The target is a DUF488 domain-containing protein from Thermoactinomyces, possibly just one domain of it. Its site is mostly loops, with exposed hydrophobic side chains bordered by basic ones.

Target sequence: MYTSNFANVQKIIEAGLRPVAISIGLPKMYKGEHEFRLAPTWAMLKMPREEYDRLFLKKLASLDPVQLYQSLGEDAVLLCFEKHNDWCHRRLVAEWFESELGIVVPEFGFDRSETLPYCQCGTKKKDDDSDIQGSLF

Starting design, an 87-residue minibinder: NVDYYNLIYKAEFLAEYMKEELGEDVTLKEFIAVFKKPAVSKSDLKELKEVMKEFFSSLPYIMEKAKESKKEAKKILKKLRRLLKKQ

Predicted complex (target, then binder):
């Protein structure tokens, strides 16, 4: 299992892997799978990151990680819009699977060590306005 | 299978969005009633899935266009309300 963004869908398919969107929204041309159980809720999108993270972790705790992993398969690549190491819930989901199942969930095309811990993703050191959520959805 | 779970979770999201952003009181129970009825036509179920997909494919644009987002969402979701009322 991997995480990635929608820019890599063709490369994912060419690697014999399955793109699976876990974002709320989809690109217009996206025709792959959508696992909406792993998407944020509408209410979470209106919240500052600390509350977002707390509520998303509560949502994950209500899900069965074994059942979800069996349903998705080890060839699944979980997709959002955000670039590598930008703030995205896909790495929170990845860390949840890693902790619950004892597996490794790298970003597609990167070594696991190149991916920041979720809590460090997203914010550049010289942000003008670091709390504004761009196109995370 | 996976498609059924997706419909339920998408329906929950839509019910929340419609209530909070559009002031429309559509419930998850109303969505589930459509999915569980044996009399739901295959054509209506297909159209429901297509309208839902249209909404989620348009949502990145809707969210970017702050003031226009409600108008665009209402336009897409008008078909959804019609399908739910066929009960």
């Amino acid at each position: 299992m991997y995480t990635s963004n929608f820019a890599n869908v063709q490369k994912i398919i060419e690697a014999g892997l399955r793109p699976v969107a876990i974002s709320i929204g989809l690109p217009k041309m996206y025709k792959g799978e959508h696992e909406f159980r792993l998407a944020p809720t509408w209410a979470m999108l209106k919240m500052p990151r600390e509350e977002y993270d707390r509520l998303f972790l509560k949502k994950l705790a209500s899900l069965d990680p074994v059942q979800l992993y069996q349903s998705l398969g080890e060839d699944a690549v979980l997709l959002c819009f955000e670039k590598h190491n930008d703030w995205c819930h896909r790495r929170l989901v990845a860390e949840w699977f890693e902790s619950e199942l004892g597996i490794v969930v790298p970003e597609f095309g990167f070594d696991r060590s190149e991916t920041l811990p979720y809590c460090q993703c997203g914010t550049k050191k010289k942000d003008d306005d670091s709390d504004i959520q761009g196109s995370l959805f | 299978n996976v498609d059924y779970y997706n419909l339920i979770y998408k329906a929950e999201f839509l019910a929340e969005y419609m209530k909070e952003e559009l002031g429309e009181d559509v419930t998850l129970k109303e969505f589930i009633a459509v999915f569980k009825k044996p009399a739901v036509s295959k054509s209506d179920l297909k159209e429901l899935k297509e309208v839902m997909k249209e909404f989620f494919s348009s949502l990145p644009y809707i969210m970017e266009k702050a003031k226009e987002s409600k108008k665009e969402a209402k336009k897409i979701l008008k078909k959804l309300r019609r399908l739910l009322k066929k009960q």

All structures and binding effects here come from computation, not measurement. Binder helix 1 lies along the target's His34, Phe36, Arg37 and Trp42, while helix 3 and the following loop meet the target's Ile24 to Leu26 and Phe81. Each step changes the parent sequence, the best binder design so far.

We begin with Glu16 to Tyr and Glu21 to Pro, and predicted affinity worsens. Both glutamates lie against the target's Trp42, and Glu21 also hydrogen-bonds to it and pairs with target Lys46. The variant cannot be placed reliably. Proline forfeits the charge and may distort helix 1, though the tyrosine could also be responsible.

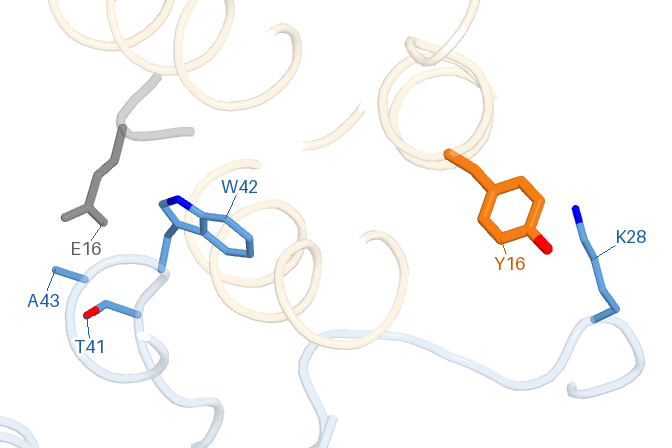
Glu16 to Tyr, overlaid on the parent's pose near target Trp42, with the old side chain gray, the new orange and target residues blue. The close-ups each come from a single predicted structure, whose polar contacts are dashed; a bond that most other predictions lack is treated as absent in the text.

Asn6 to His likely disfavors complex formation. The small amide of Asn6 hydrogen-bonds to the target backbone at His34 and Phe36. No convincing pose emerges with histidine, whose bulkier ring presumably cannot reproduce that geometry.

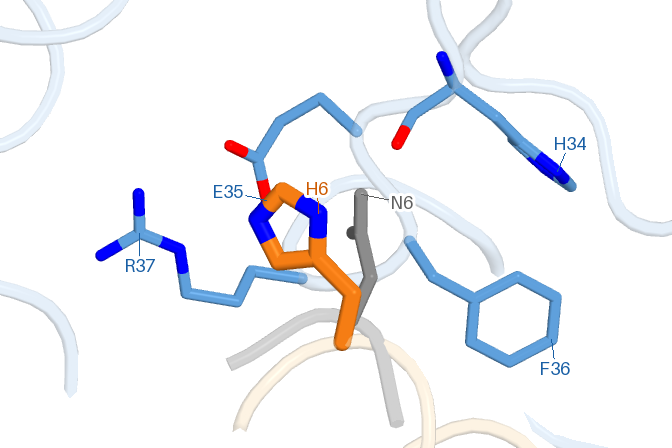
Asn6 to His, overlaid on the parent's pose beside target His34 to Arg37.

The mutant combining Tyr9 to Gln, Lys10 to Ile, Tyr17 to Ile and Ser58 to Tyr should bind less avidly than the parent sequence. On the target, Tyr9 covers Phe36 and Arg37, Lys10 meets His34 and Phe36, and Tyr17 rests on Trp42; Ser58 has no stable partner. Giving up two rings and Lys10's hydrogen bond to His34 could explain why the pose becomes uncertain.

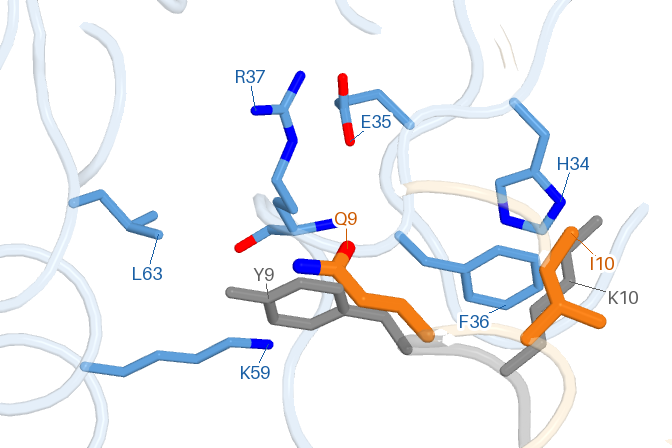
Tyr9 to Gln and Lys10 to Ile, near target His34, Phe36 and Arg37.

Relative to the parent sequence, Lys10 to Gln with Phe13 to Tyr makes a poorer predicted binder. Phe13 nestles among the target's Ile24, Phe36, Thr41 and Trp42, where an added hydroxyl may be awkward to bury. Glutamine also shortens the side chain lying against target His34. Without a trustworthy pose, either could be the cause.

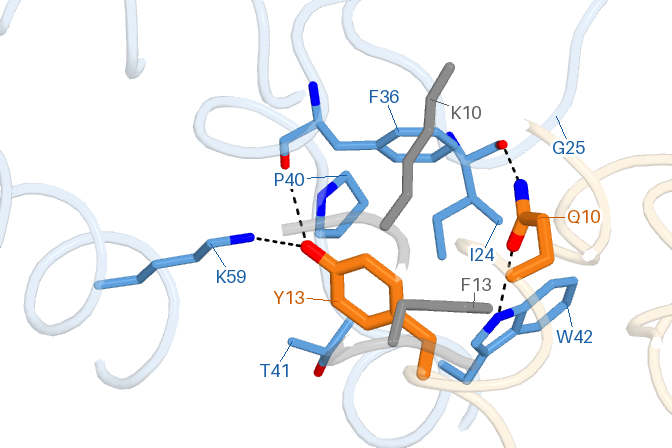
Phe13 to Tyr and Lys10 to Gln, with target Ile24, Phe36, Thr41 and Trp42.

With Lys10 to Asp and Glu16 to Arg in place, the modelled target is engaged less well. Both charges reverse, and again no pose is dependable. Aspartate lacks the long chain that lysine lays on target His34 and Phe36, and arginine brings positive charge to target Trp42, in the neighborhood of Lys46. The starting design remains the parent sequence.

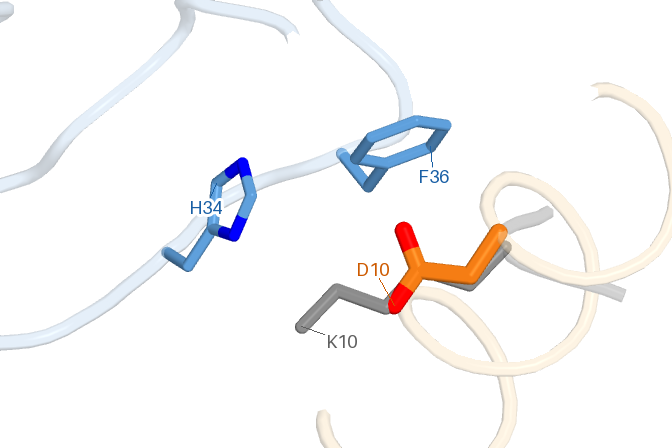
Lys10 to Asp, overlaid on the parent's pose beside target His34 and Phe36.

If Tyr5 to Glu and Ser57 to His are applied, predicted binding goes up greatly. Glu5 turns simple packing on the target's Arg37 into a salt bridge. Where Ser57 only grazes target Leu26 and Lys28, His57 rests on Leu26 and hydrogen-bonds to the Pro27 backbone. Binder Phe56 also gains target His34. Either new residue could supply the benefit, and both carry forward.

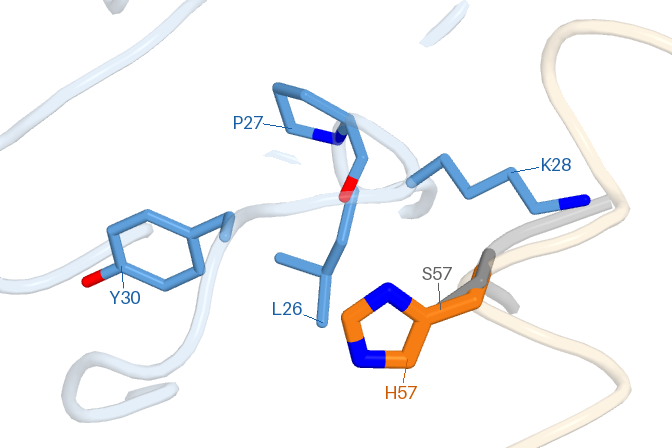
Ser57 to His, beside target Leu26, Pro27, Lys28 and Tyr30.

Next comes Ile62 to Pro, and predicted affinity improves. Neither residue holds a steady contact, so the effect looks indirect: proline restricts the backbone and may settle the binder loop. Neighboring Tyr61 now reaches target Phe81, although Pro60 leaves target Gly25 and Asn6 stops packing on target Phe36. Pro62 joins the parent sequence.

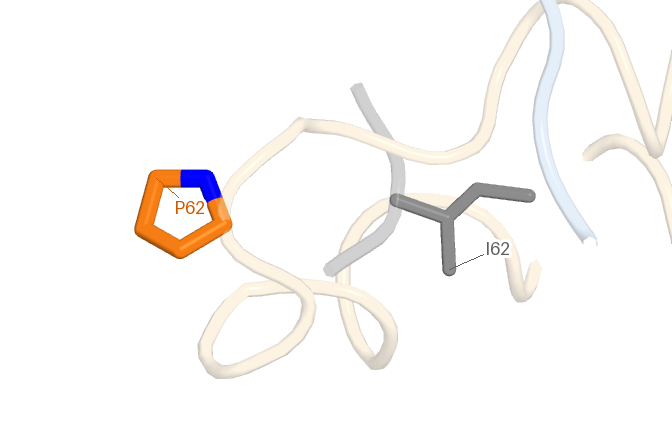
Ile62 to Pro, with the old binder overlaid on the new pose and no target residue close enough to draw.

Val2 to Asn with Tyr9 to Glu likely disfavors complex formation. Position 2 only skims the target either way. Glu9 still touches target Phe36 and Arg37 and forms a salt bridge with Lys59, but loses Leu63. The ion pair probably fails to repay the loss of a broad aromatic surface.

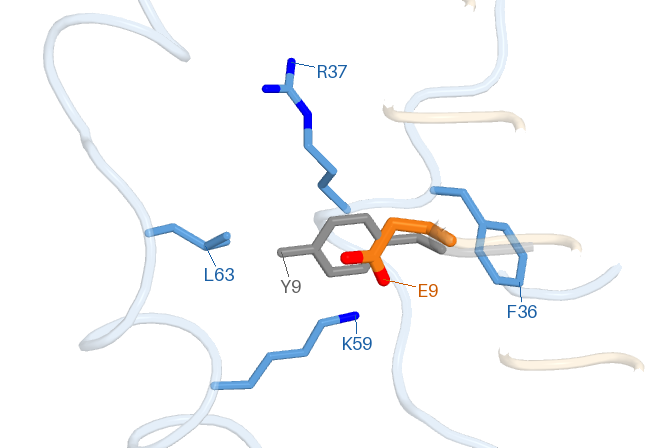
Tyr9 to Glu, among target Phe36, Arg37, Lys59 and Leu63.

The mutant with Glu21 to Asn and Met63 to Ile should bind more avidly than the parent sequence. Asn21 stays on the target's Trp42 but gives up the salt bridge to Lys46. Ile63 keeps methionine's contact with target Leu45 and adds Ile24, so the extra hydrophobic packing may outweigh an exposed ion pair. Both changes are kept.

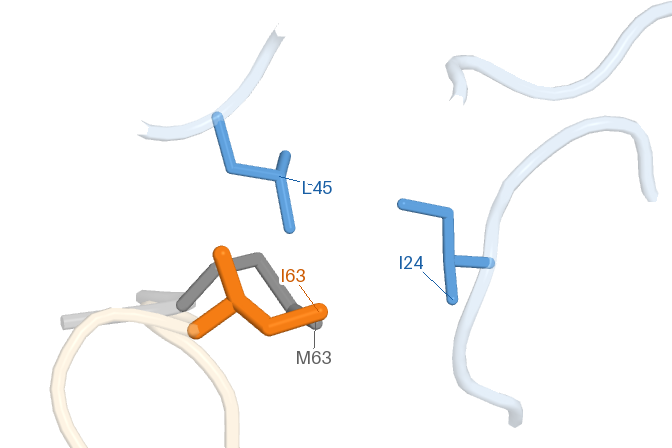
Met63 to Ile, beside target Ile24 and Leu45.

Against the parent sequence, Glu5 to Asp, Tyr9 to Leu, Phe56 to Leu and His57 to Asn make a far poorer predicted binder. Asp5 no longer reaches target Arg37, and Leu9 loses target Lys59. Leu56 drops target His34 and the backbone hydrogen bond to target Leu26. Asn57 bonds to that Leu26 backbone but loses histidine's packing and its bond to target Pro27. Every replacement is smaller, suggesting that similar chemistry needs the same reach.

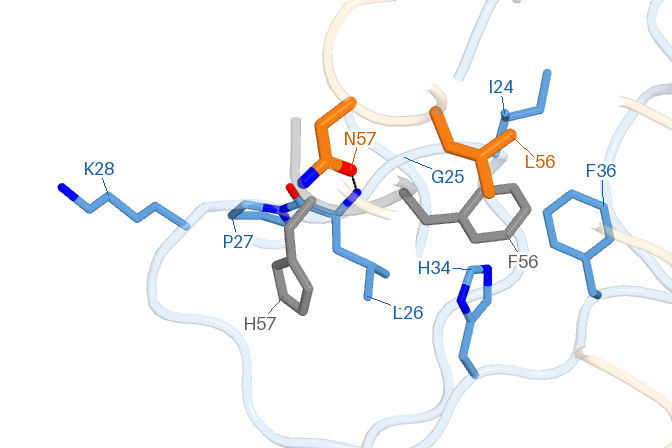
Phe56 to Leu and His57 to Asn, with target Ile24 to Lys28, His34 and Phe36.

With Leu22 to Ala and Val51 to Ile in place, the target is predicted to be engaged less well. Neither position has a stable target contact, before or after, and the small shifts elsewhere do not explain the result. Altered packing within the binder is one possibility.

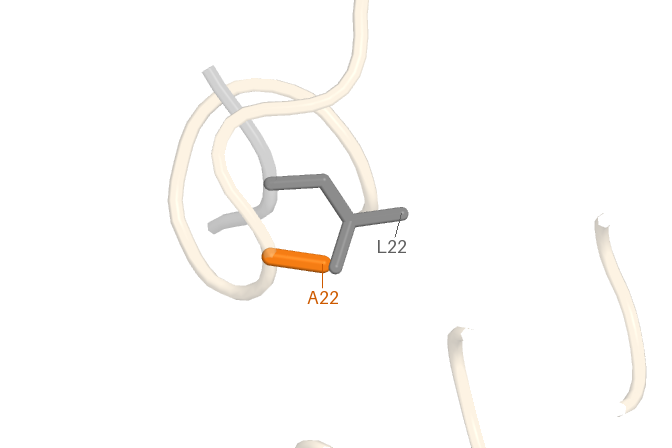
Leu22 to Ala, with no target residue close enough to draw.

If Val2 to Asn, Lys53 to Arg, Tyr61 to Asn and Ile63 to Tyr are applied, expected binding goes up. Lys53 has no steady partner, whereas Arg53 lies on target Leu26 and hydrogen-bonds to the target backbone at Tyr30 and Gly32, a job suited to guanidinium's several donors. Tyr63 trades target Ile24 and Leu45 for Phe6, Phe81 and a hydrogen bond to the Ala7 backbone. Asn61 keeps target Phe81, which Pro62 now also touches, while position 2 loosens from target Ser71. Arg53 and Tyr63 are plausible contributors, though neither is isolated. All four carry forward.

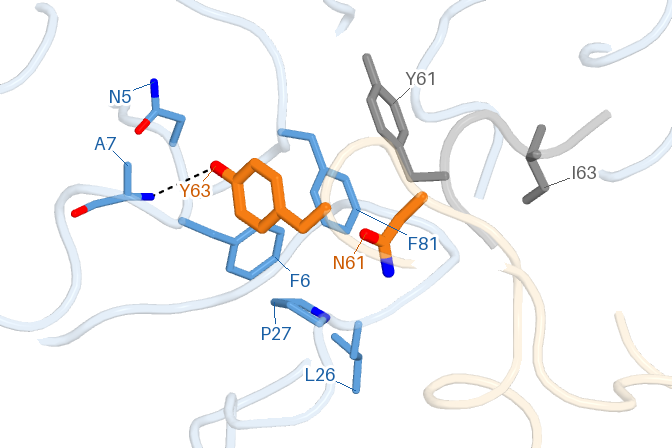
Ile63 to Tyr and Tyr61 to Asn near target Phe6, Ala7 and Phe81, with the old binder overlaid on the new pose.

Now take Lys10 to Gln, Phe56 to Gln, His57 to Asn and Pro60 to Met: predicted affinity worsens sharply. In the parent, Phe56 spans the target's Ile24, Leu26, His34 and Phe36, His57 grips the adjoining loop, and Pro60 touches target Phe137. The variant has no credible pose. A polar amide seems ill suited to Phe56's largely hydrophobic seat, but the other changes, including Lys10's, disturb contacts too.

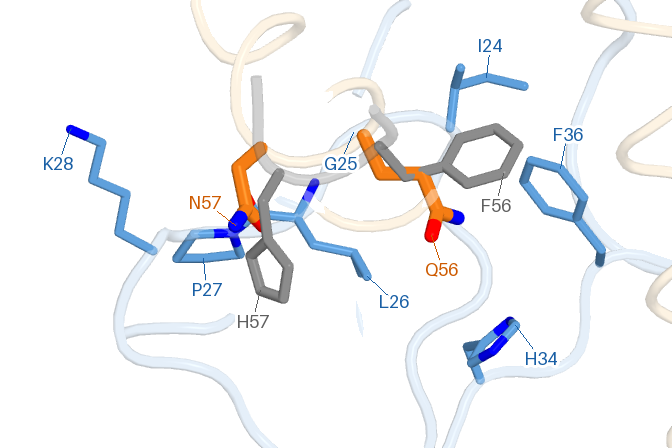
Phe56 to Gln and His57 to Asn, with target Ile24, Leu26, His34 and Phe36.

Tyr9 to Glu with Asn61 to His likely disfavors complex formation strongly. Glu9 again pairs with target Lys59 at the cost of the ring. His61 leaves target Phe81 and only brushes Phe137, while Pro62 loses target Phe81 and Gly134, and Tyr63 loses target Phe6. This loosening of the loop may explain why the drop exceeds that of the earlier Glu9 variant.

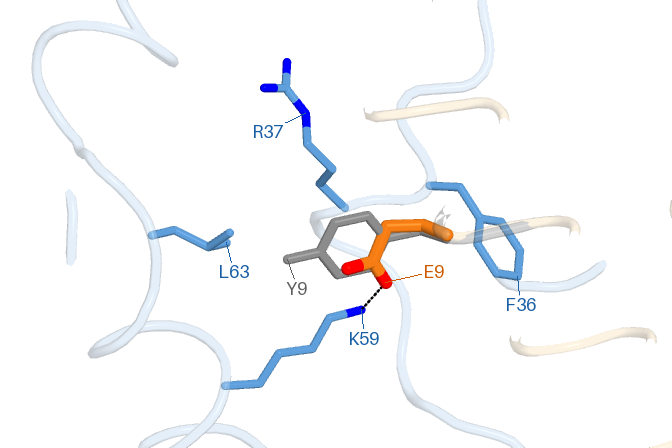
Tyr9 to Glu, beside target Phe36, Arg37, Lys59 and Leu63.

The mutant carrying Phe13 to Tyr, His57 to Pro, Pro62 to Leu and Glu64 to Lys should bind far less avidly than the parent sequence. No reliable pose is found. Besides adding a hydroxyl to the hydrophobic pocket, it removes His57's hydrogen-bonding ring and frees the loop at Pro62. Glu64 lies against target Pro27 and Lys28, so lysine there could be repelled.

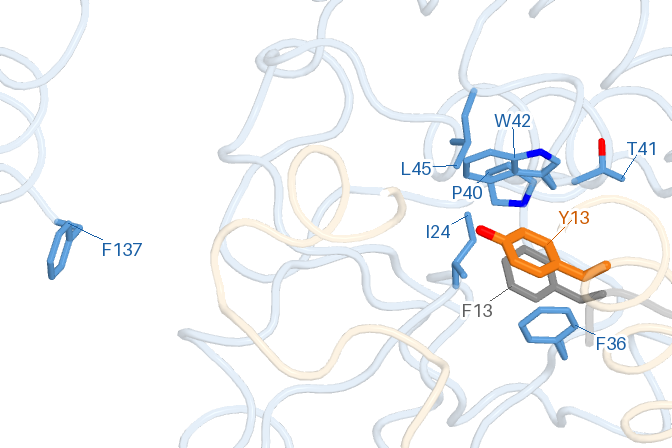
Phe13 to Tyr, among target Ile24, Phe36, Trp42 and Leu45.

Relative to the parent sequence, Asn21 to Glu with Pro60 to Ala makes a poorer predicted binder. Glu21 regains its hydrogen bond to target Trp42 and its salt bridge with Lys46, though Glu20 loses its own bond to Trp42. Ala60 touches target Phe81 instead of Phe137, while Leu59 loses target Gly25 and Asn61 loses Phe81. The glutamates may compete, or the loop may need its proline.

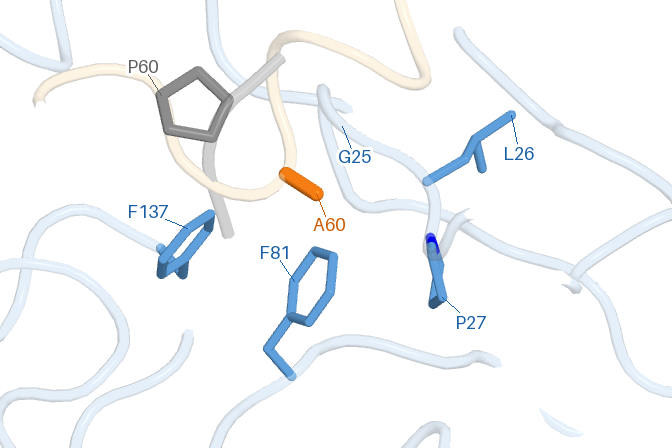
Pro60 to Ala, near target Gly25, Phe81 and Phe137.

The best design overall comes from the step introducing Arg53 and Tyr63. It has a confidently modelled interface and is predicted to bind far better than the start. It carries Asn2, Glu5, Asn21, Arg53, His57, Asn61, Pro62 and Tyr63.

Final sequence: NNDYENLIYKAEFLAEYMKENLGEDVTLKEFIAVFKKPAVSKSDLKELKEVMREFFHSLPNPYEKAKESKKEAKKILKKLRRLLKKQ

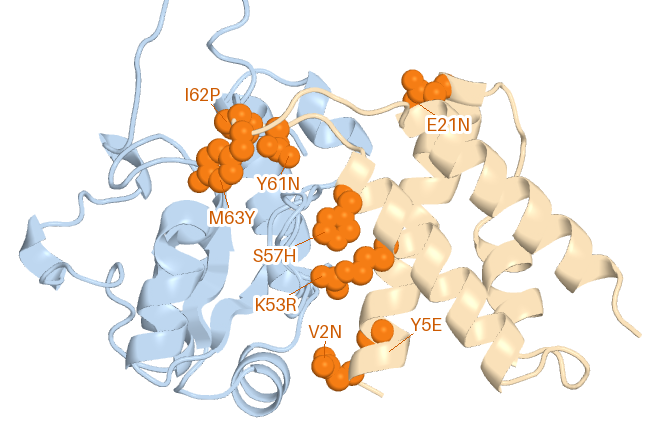
The final complex, target pale blue and binder pale orange, with side chains that differ from the start as orange spheres.

For this target, the predictions favor binder phenylalanines at 13 and 56 over the target's Ile24 and Phe36, with Tyr9 and Lys10 alongside and a small amide at 6 bonding to the target backbone. Binder Glu16, Tyr17, Glu20 and Asn21 surround target Trp42, with Glu20 pairing with Lys46. Arg53 and His57 supply packing on target Leu26 and donors for the nearby backbone. The binder loop does best with prolines at 60 and 62, Asn61 by target Phe81, Tyr63 by target Phe6 and Glu64 by target Lys28.

The predictions argue against shrinking the aromatic anchors, making them more polar, or trading Tyr9 for a salt bridge, and against positive charge at 16 or 64. Most of these preferences rest on grouped changes; only Asn6 over histidine and Pro62 over isoleucine are tested alone.